Biochemist: The target is a MmcQ/YjbR family DNA-binding protein from Caulobacteraceae: MPTPHQQVEAELTADALSLPETDLAPGWTDTRYLRVRGKGFAVFGATGEAHDALTLTFKLPISYEMVQDLPFVRQGSPWYRRNRWAIAHFGPDDDILAERDTLRGWLRQSYVAMAPQALIKLLPESGG

The starting design is a 79-residue minibinder: MSKIQEVINKQLPILKEQVKKSPNPQAIVLEAKNDKDAKEMLNYFIVRALPDEDVDILGDEGLEELHQELLKVVEEIQQ

Co-folded model of the target and the binder:
């Protein structure tokens, strides 16, 4: 039976793969990363991470500073702040299912940050 | 020896082994040579693999030196 963490990763991956010209690739050790025309926009997992935990990293040029107050967002080195890569971590006792909508929004923001303008124009408008 | 060089000496052998084991890190290292988005992803993966205090010591200068050392490894493999 998949953990809630595995379930949410699978859902986010399926959402990402429904976006124009994306693929899923193995990253550096024990990670999976989503790309749009070869440009990475989300990374899932961490080296040696247990199946009941999940690290998720997104490029959030708009929301980066606002999300740092959330209890599941980690501060990394200054490199992450400079590049607006936000780190979410859900341990075994964290309720990742409650955060599905937030994470889907971050996935979309990160895709838009990395995708060529021509592909962004193909996306349906939010709310409509 | 500088603090940057001490971190490089400690971490570079580990990163070299990861690069040698798999084609995906090799491709990332090569693409980062001429593409800023690929360079950002390379640096993300390196930063992720290292302790935060080591990343702080390295800075952009140390990350660039790590890239150049890893590029030597990958270019030799590709020959």
């Amino acid at each position: 039976m998949p953990t809630p963490h595995q379930q949410v990763e699978a859902e986010l991956t399926a959402d990402a793969l429904s976006l124009p010209e994306t693929d899923l690739a193995p990253g550096w050790t024990d990670t999976r990363y989503l790309r749009v025309r070869g440009k990475g926009f989300a990374v899932f997992g961490a080296t040696g991470e247990a199946h009941d935990a999940l690290t998720l990293t997104f490029k959030l040029p708009i929301s980066y500073e606002m999300v740092q107050d959330l209890p599941f967002v980690r501060q990394g080195s200054p490199w992450y702040r400079r590049n607006r890569w936000a780190i979410a971590h859900f341990g075994p006792d964290d309720d990742i299912l409650a955060e599905r909508d937030t994470l889907r929004g971050w996935l979309r923001q990160s895709y838009v940050a990395m995708a060529p303008q021509a592909l962004i124009k193909l996306l349906p408008e939010s709310g409509g | 020896m500088s603090k940057i060089q001490e971190v490089i000496n400690k971490q570079l052998p580990i990163l070299k082994e990861q690069v040698k084991k798999s084609p995906n890190p090799q491709a990332i290292v090569l693409e980062a040579k001429n593409d800023k988005d690929a360079k950002e992803m390379l640096n993300y993966f390196i930063v992720r693999a290292l302790p935060d205090e080591d990343v702080d010591i390295l800075g952009d200068e140390g990350l660039e030196e790590l890239h150049q050392e890893l590029l030597k490894v990958v270019e030799e493999i590709q020959q």

How does it sit?

Structural biologist: Binder helix 3 lies across the target's strands and reaches its helical Trp79 and Tyr80. Helices 1 to 3 meet target Trp28, while helices 4 and 5 touch the target between Gly76 and Arg82. Every structure and outcome here is computed, with nothing measured at the bench.

Biochemist: Binder Gln18, in helix 1, hydrogen-bonds to target Trp28, while Ala49, in helix 3, has no steady contact. Is Q18L+A49L likely to reinforce the interaction?

Structural biologist: Yes, it is predicted to, and this mutant becomes the parent, the design that replacements build on and are compared with. Both leucines rest against target Trp28 and Thr29, though binder Arg48 loses a hydrogen bond to the target backbone. Burying more of the tryptophan probably helps, but neither replacement can be credited alone.

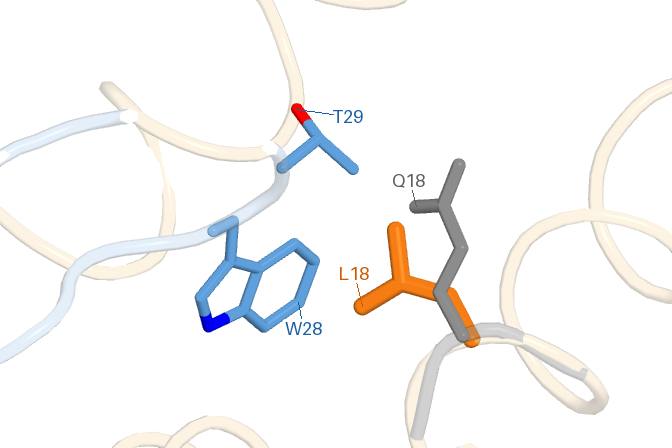
Q18L beside target Trp28 and Thr29, with the old side chain gray, the new one orange and target residues blue. Each close-up shows one of several predicted models, with close polar atoms joined by dashes; only those that persist from model to model count as bonds in the text.

Biochemist: Asp52, in binder helix 4, touches target Ser77. How does D52Y bind compared with the parent?

Structural biologist: Far more weakly, by prediction. No reliable pose emerges, so contacts cannot explain the drop.

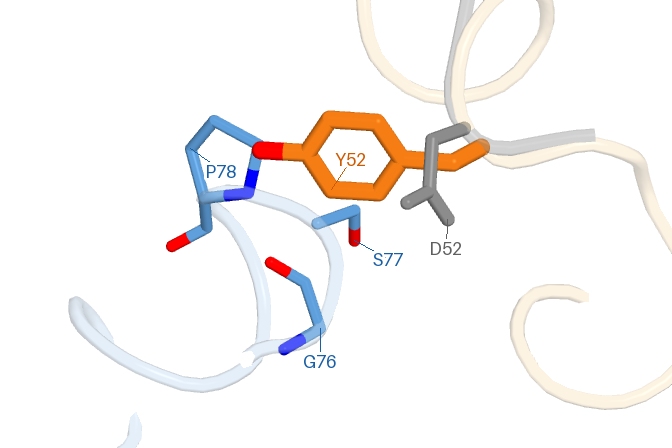
D52Y overlaid on the parent's pose, with target Gly76, Ser77 and Pro78.

Biochemist: Asp56, in the same helix, leans on target Pro78. Does D56Y raise, lower or preserve binding?

Structural biologist: It roughly preserves predicted binding, so the parent stays. The tyrosine only grazes that proline, apparently adding little useful surface.

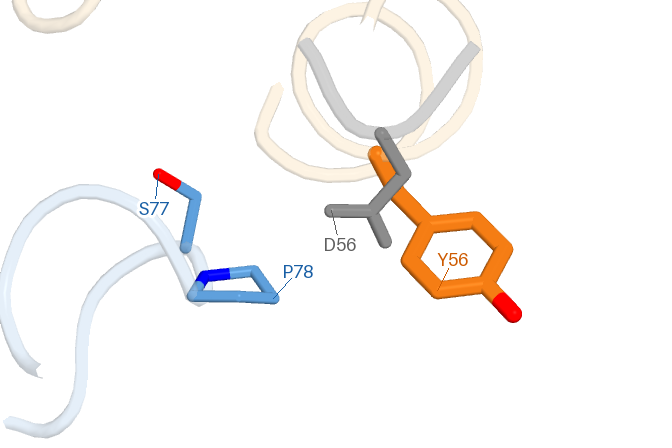
D56Y with target Ser77 and Pro78.

Biochemist: Pro25, in binder helix 2, rests on target Trp28. Is P25W a gain, a loss or neutral?

Structural biologist: A large predicted loss. The new ring still meets target Trp28, but binder Asn24 loses its packing and backbone hydrogen bond with target Pro26, and binder Leu18 leaves target Thr29. Proline's compact, rigid ring may set the local geometry.

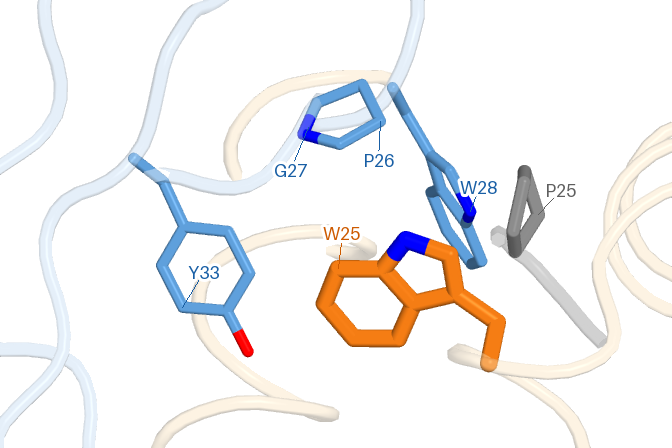
P25W with target Pro26, Gly27, Trp28 and Tyr33.

Biochemist: Phe45, in binder helix 3, contacts target Gly27, Trp28, Tyr33 and Val43. Should F45Y strengthen the interaction?

Structural biologist: No, it is expected to undermine it severely. Of those target partners, the tyrosine keeps only Trp28 and Tyr33, and neighboring contacts rearrange. Its hydroxyl probably fits poorly in a snug, largely nonpolar site.

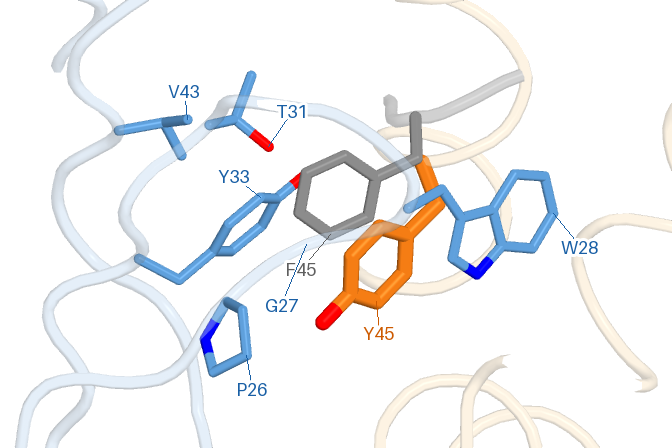
F45Y among target Gly27, Trp28, Tyr33 and Val43.

Biochemist: Next door, binder Tyr44 sits against target Val43, Thr57, Trp79 and Tyr80, hydrogen-bonding to the threonine. How does Y44F compare?

Structural biologist: Its modelled binding is weaker than the parent's. Phenylalanine keeps that packing and adds target Trp85, but cannot make the hydrogen bond. The hydroxyl therefore seems useful, even though binder Arg48 now bonds to target Thr57 instead.

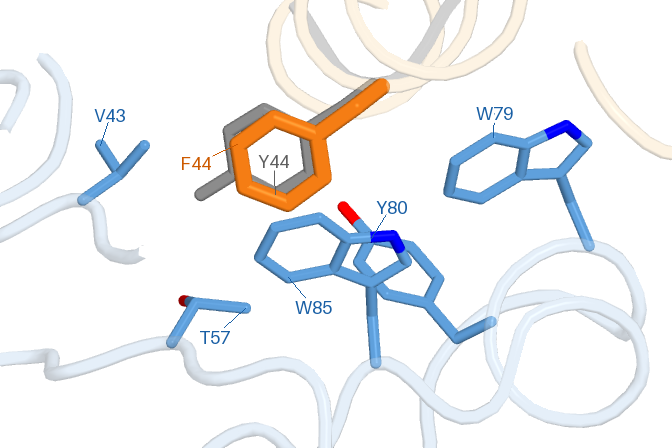
Y44F with target Val43, Thr57, Trp79, Tyr80 and Trp85.

Biochemist: Back at binder Pro25, against target Trp28, does P25F raise binding, lower it or leave it alone?

Structural biologist: It sharply lowers predicted binding. Phenylalanine touches target Gly27 and Trp28, yet binder Asn24 again lets go of target Pro26. An aromatic ring apparently cannot supply what proline's shape does.

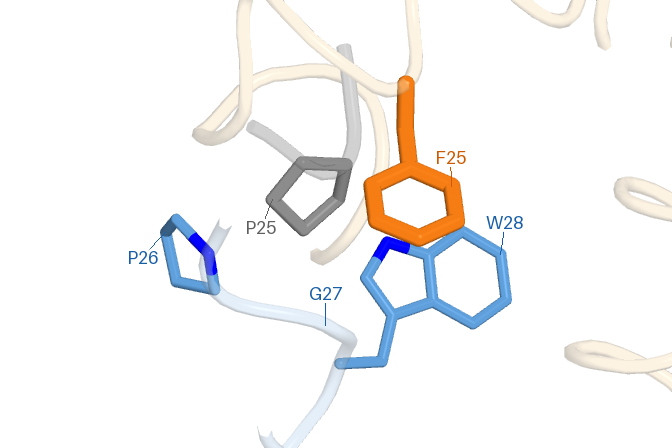
P25F with target Pro26, Gly27 and Trp28.

Biochemist: In the parent, Val29 of helix 2 only brushes target Trp28. Would you call V29M a gain, a loss or neutral?

Structural biologist: A large computed loss. Methionine does settle against the tryptophan, but binder Ile28 comes off it, and binder Asn24 and Phe45 each lose some packing. The longer chain may win its contact by displacing its neighbors.

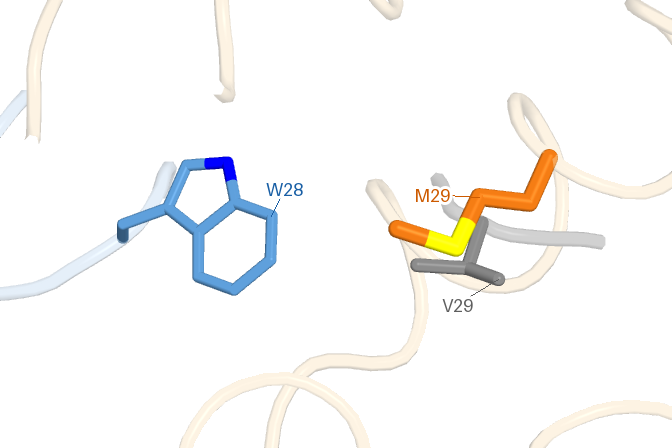
V29M beside target Trp28.

Biochemist: Binder Leu49 lies against target Trp28 and Thr29. Is L49Y likely to reinforce the interface?

Structural biologist: No, the prediction is weaker binding. Tyrosine loses the tryptophan and just skims the threonine. Leucine seems to suit a space that alanine is too short to fill and a long, flat ring fits badly.

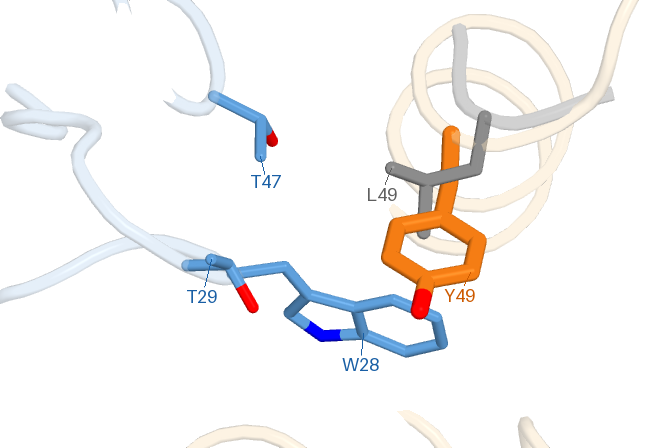
L49Y with target Trp28, Thr29 and Thr47.

Biochemist: E31D+Y44W changes binder Glu31, which grazes target Arg35 from helix 2, and binder Tyr44, bonded to target Thr57. How does this mutant bind?

Structural biologist: Much more weakly than the parent, according to the prediction. Binder Asp31 has no stable contact, while binder Trp44 keeps the tyrosine's packing and adds target Trp85 but lacks the hydrogen bond. That echoes Y44F, although either replacement could contribute.

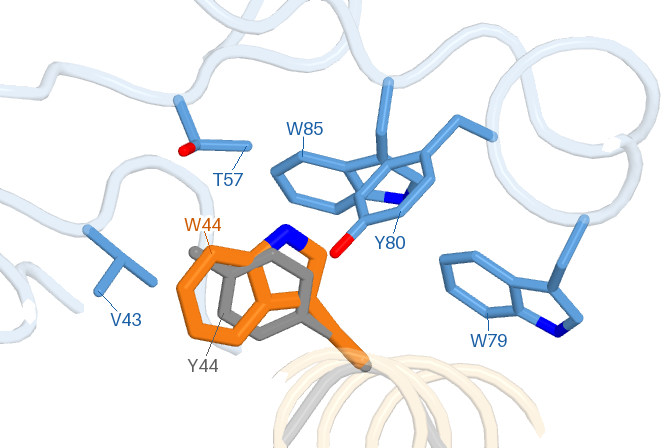
Y44W with target Val43, Thr57, Trp79, Tyr80 and Trp85.

Biochemist: Glu40, in binder helix 3, forms a salt bridge with target Lys59, hydrogen-bonds to target Trp85 and touches target Trp79 and Asn83. Binder Pro25 meets target Trp28. Which way does P25L+E40M move binding, if at all?

Structural biologist: Predicted binding falls steeply. Leucine still reaches target Trp28, but methionine retains only target Trp79. Losing the carboxylate's polar partners is plausibly costly, though removing the proline could also account for the result.

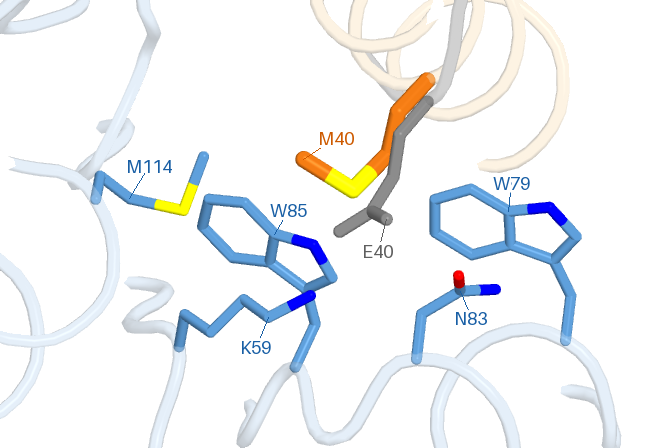
E40M with target Lys59, Trp79, Asn83 and Trp85.

Biochemist: P25A+R48K replaces that proline along with binder Arg48, which in the parent hydrogen-bonds to the backbone of target Trp28 and Thr29 and to the threonine's side chain. Gain, loss or neutral?

Structural biologist: A heavy loss is predicted. Alanine stays on target Trp28, while lysine makes only glancing contacts. Lysine probably cannot reproduce the bonds of arginine's broad guanidinium group, but its effect cannot be separated from the alanine's.

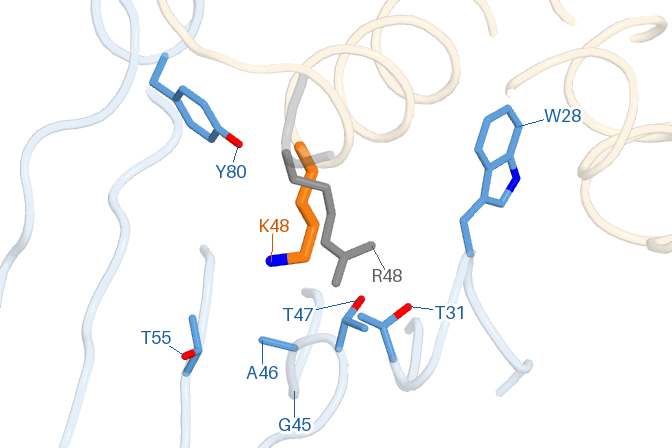
R48K with target Trp28, Thr31, Gly45, Ala46, Thr47, Thr55 and Tyr80.

Biochemist: Asp35, in a binder loop, lightly touches target Lys39. Would D35Q reinforce the interaction?

Structural biologist: No, it is expected to weaken it greatly, and the mutant cannot be placed with confidence. A negative charge near that lysine may matter, but there are no dependable contacts to confirm it.

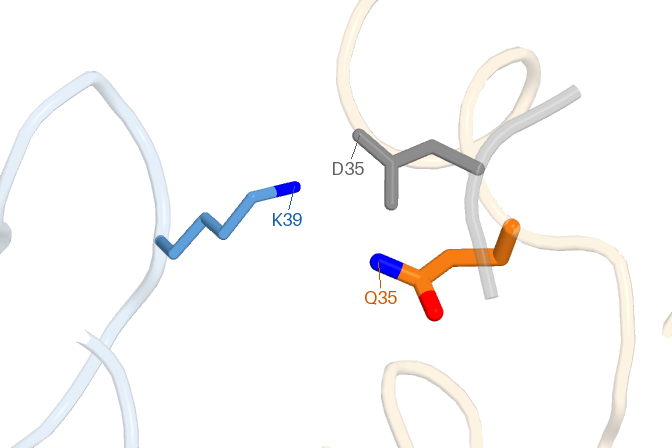
D35Q overlaid on the parent's pose, with target Lys39.

Biochemist: Met41, in binder helix 3, nestles against target Tyr33, Gly40 and Trp85. How does P25L+M41F, which also replaces the proline on target Trp28, compare with the parent?

Structural biologist: It is modelled as binding far more weakly, with no trustworthy pose. A rigid ring might not fit where methionine can bend, but every mutant so far that lacks the proline also fares badly.

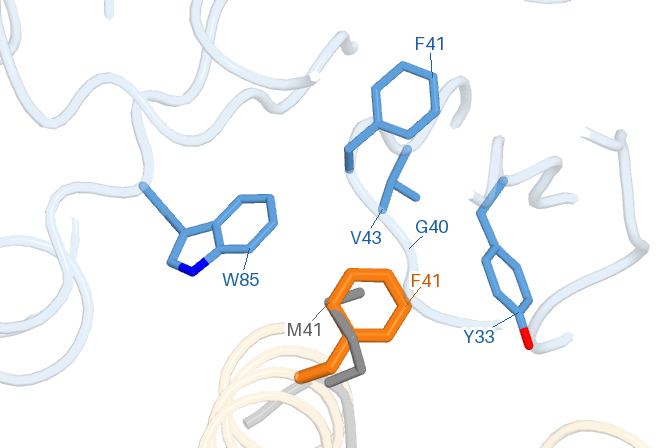
M41F with target Tyr33, Gly40, Phe41, Val43 and Trp85.

Biochemist: Binder Tyr44 lies between the target's strands and its Trp79 and Tyr80, and binder Ile46 touches target Trp28. Does Y44T+I46N raise, lower or preserve binding?

Structural biologist: It lowers computed binding greatly and leaves the pose uncertain. Both replacements strip nonpolar surface from helix 3, a plausible cause that cannot be assigned to either one.

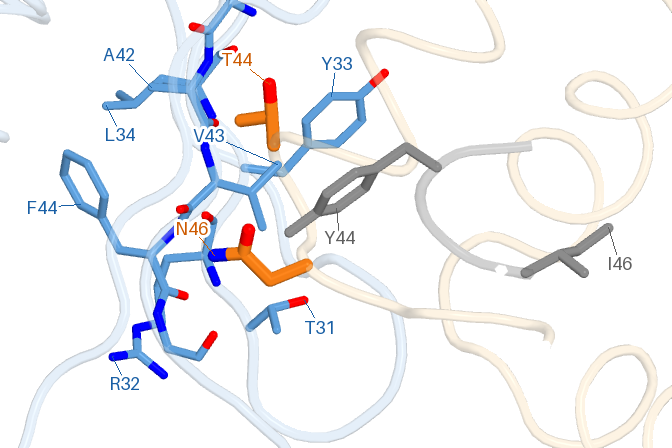
Y44T+I46N overlaid on the parent's pose, with target residues including Thr31, Tyr33, Phe41 and Val43.

Biochemist: Asn43, also in binder helix 3, rests against target Trp79. How would you label N43Q?

Structural biologist: A predicted gain, and this mutant becomes the parent. Glutamine keeps the packing and adds a hydrogen bond to that tryptophan, although binder Phe45 loses contact with target Val43. The extra methylene probably brings the amide within bonding reach.

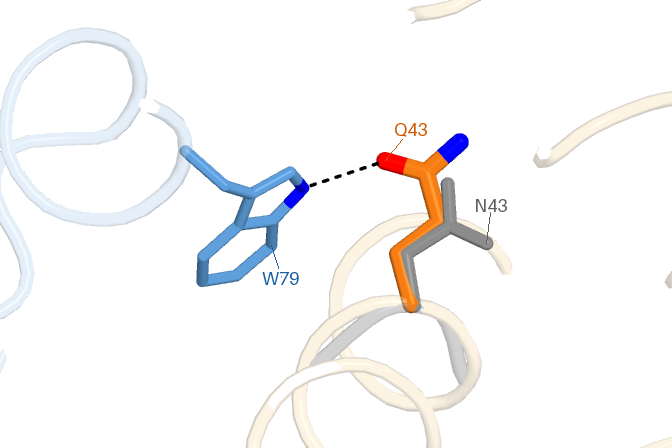
N43Q beside target Trp79.

Biochemist: The binder's Ile28, in helix 2, contacts the target's Trp28. Is I28W likely to strengthen the interaction?

Structural biologist: No, predicted binding is far below the new parent's. The added ring reaches target Gly27, Trp28 and Tyr33, but binder Leu42 leaves target Trp28, and binder Asp35 loses the salt bridge it makes to target Lys39 in this parent. The bulk may shift how the binder sits.

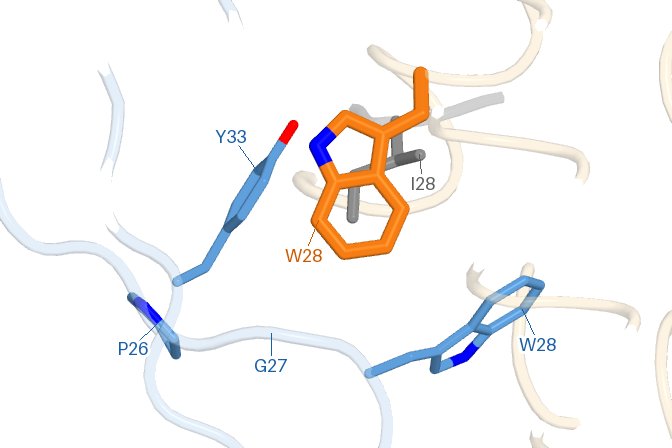
I28W with target Pro26, Gly27, Trp28 and Tyr33.

Biochemist: Ile4, in binder helix 1, has no lasting contact with the target. How does I4R bind relative to the parent?

Structural biologist: More weakly, the prediction says. Arginine makes no steady contact either, so nothing direct explains it. Contacts shift elsewhere, with binder Met41 leaving target Tyr33, perhaps because the charge disturbs the binder's own packing.

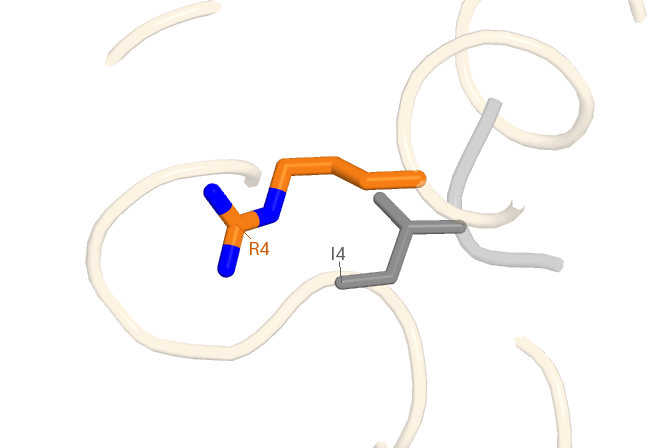
I4R, with no target residue close enough to be drawn.

Biochemist: Which design comes out best overall?

Structural biologist: The one carrying Q18L+N43Q+A49L, which has a confidently modelled interface and is predicted to bind far better than the start. Its sequence is: MSKIQEVINKQLPILKELVKKSPNPQAIVLEAKNDKDAKEMLQYFIVRLLPDEDVDILGDEGLEELHQELLKVVEEIQQ

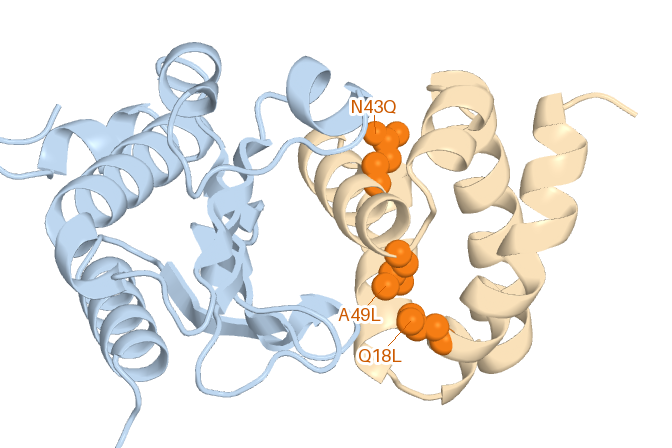
The final complex, with the target pale blue, the binder pale orange and the side chains changed by Q18L+N43Q+A49L as orange spheres.

Biochemist: So what does this target want from a binder?

Structural biologist: The predictions favor a close-fitting nonpolar collar around target Trp28, including binder Leu18, Pro25, Ile28, Phe45, Ile46 and Leu49. Along binder helix 3, they favor side chains that both pack and hydrogen-bond: glutamine at 43 for target Trp79, and tyrosine at 44 for target Thr57 and the nearby aromatic rings.

They also support keeping binder Asp35 near target Lys39, and isoleucine at binder position 4, away from the interface. Binder Glu40 paired with target Lys59, flexible Met41 on the target's strands and hydrogen-bonding Arg48 look worth retaining too, though that evidence comes only from paired replacements.

They disfavor replacing binder Pro25, adding a hydroxyl to binder Phe45 or removing the one on binder Tyr44. They also disfavor crowding the collar with larger side chains, which can make new contacts of their own while costing their neighbors existing ones.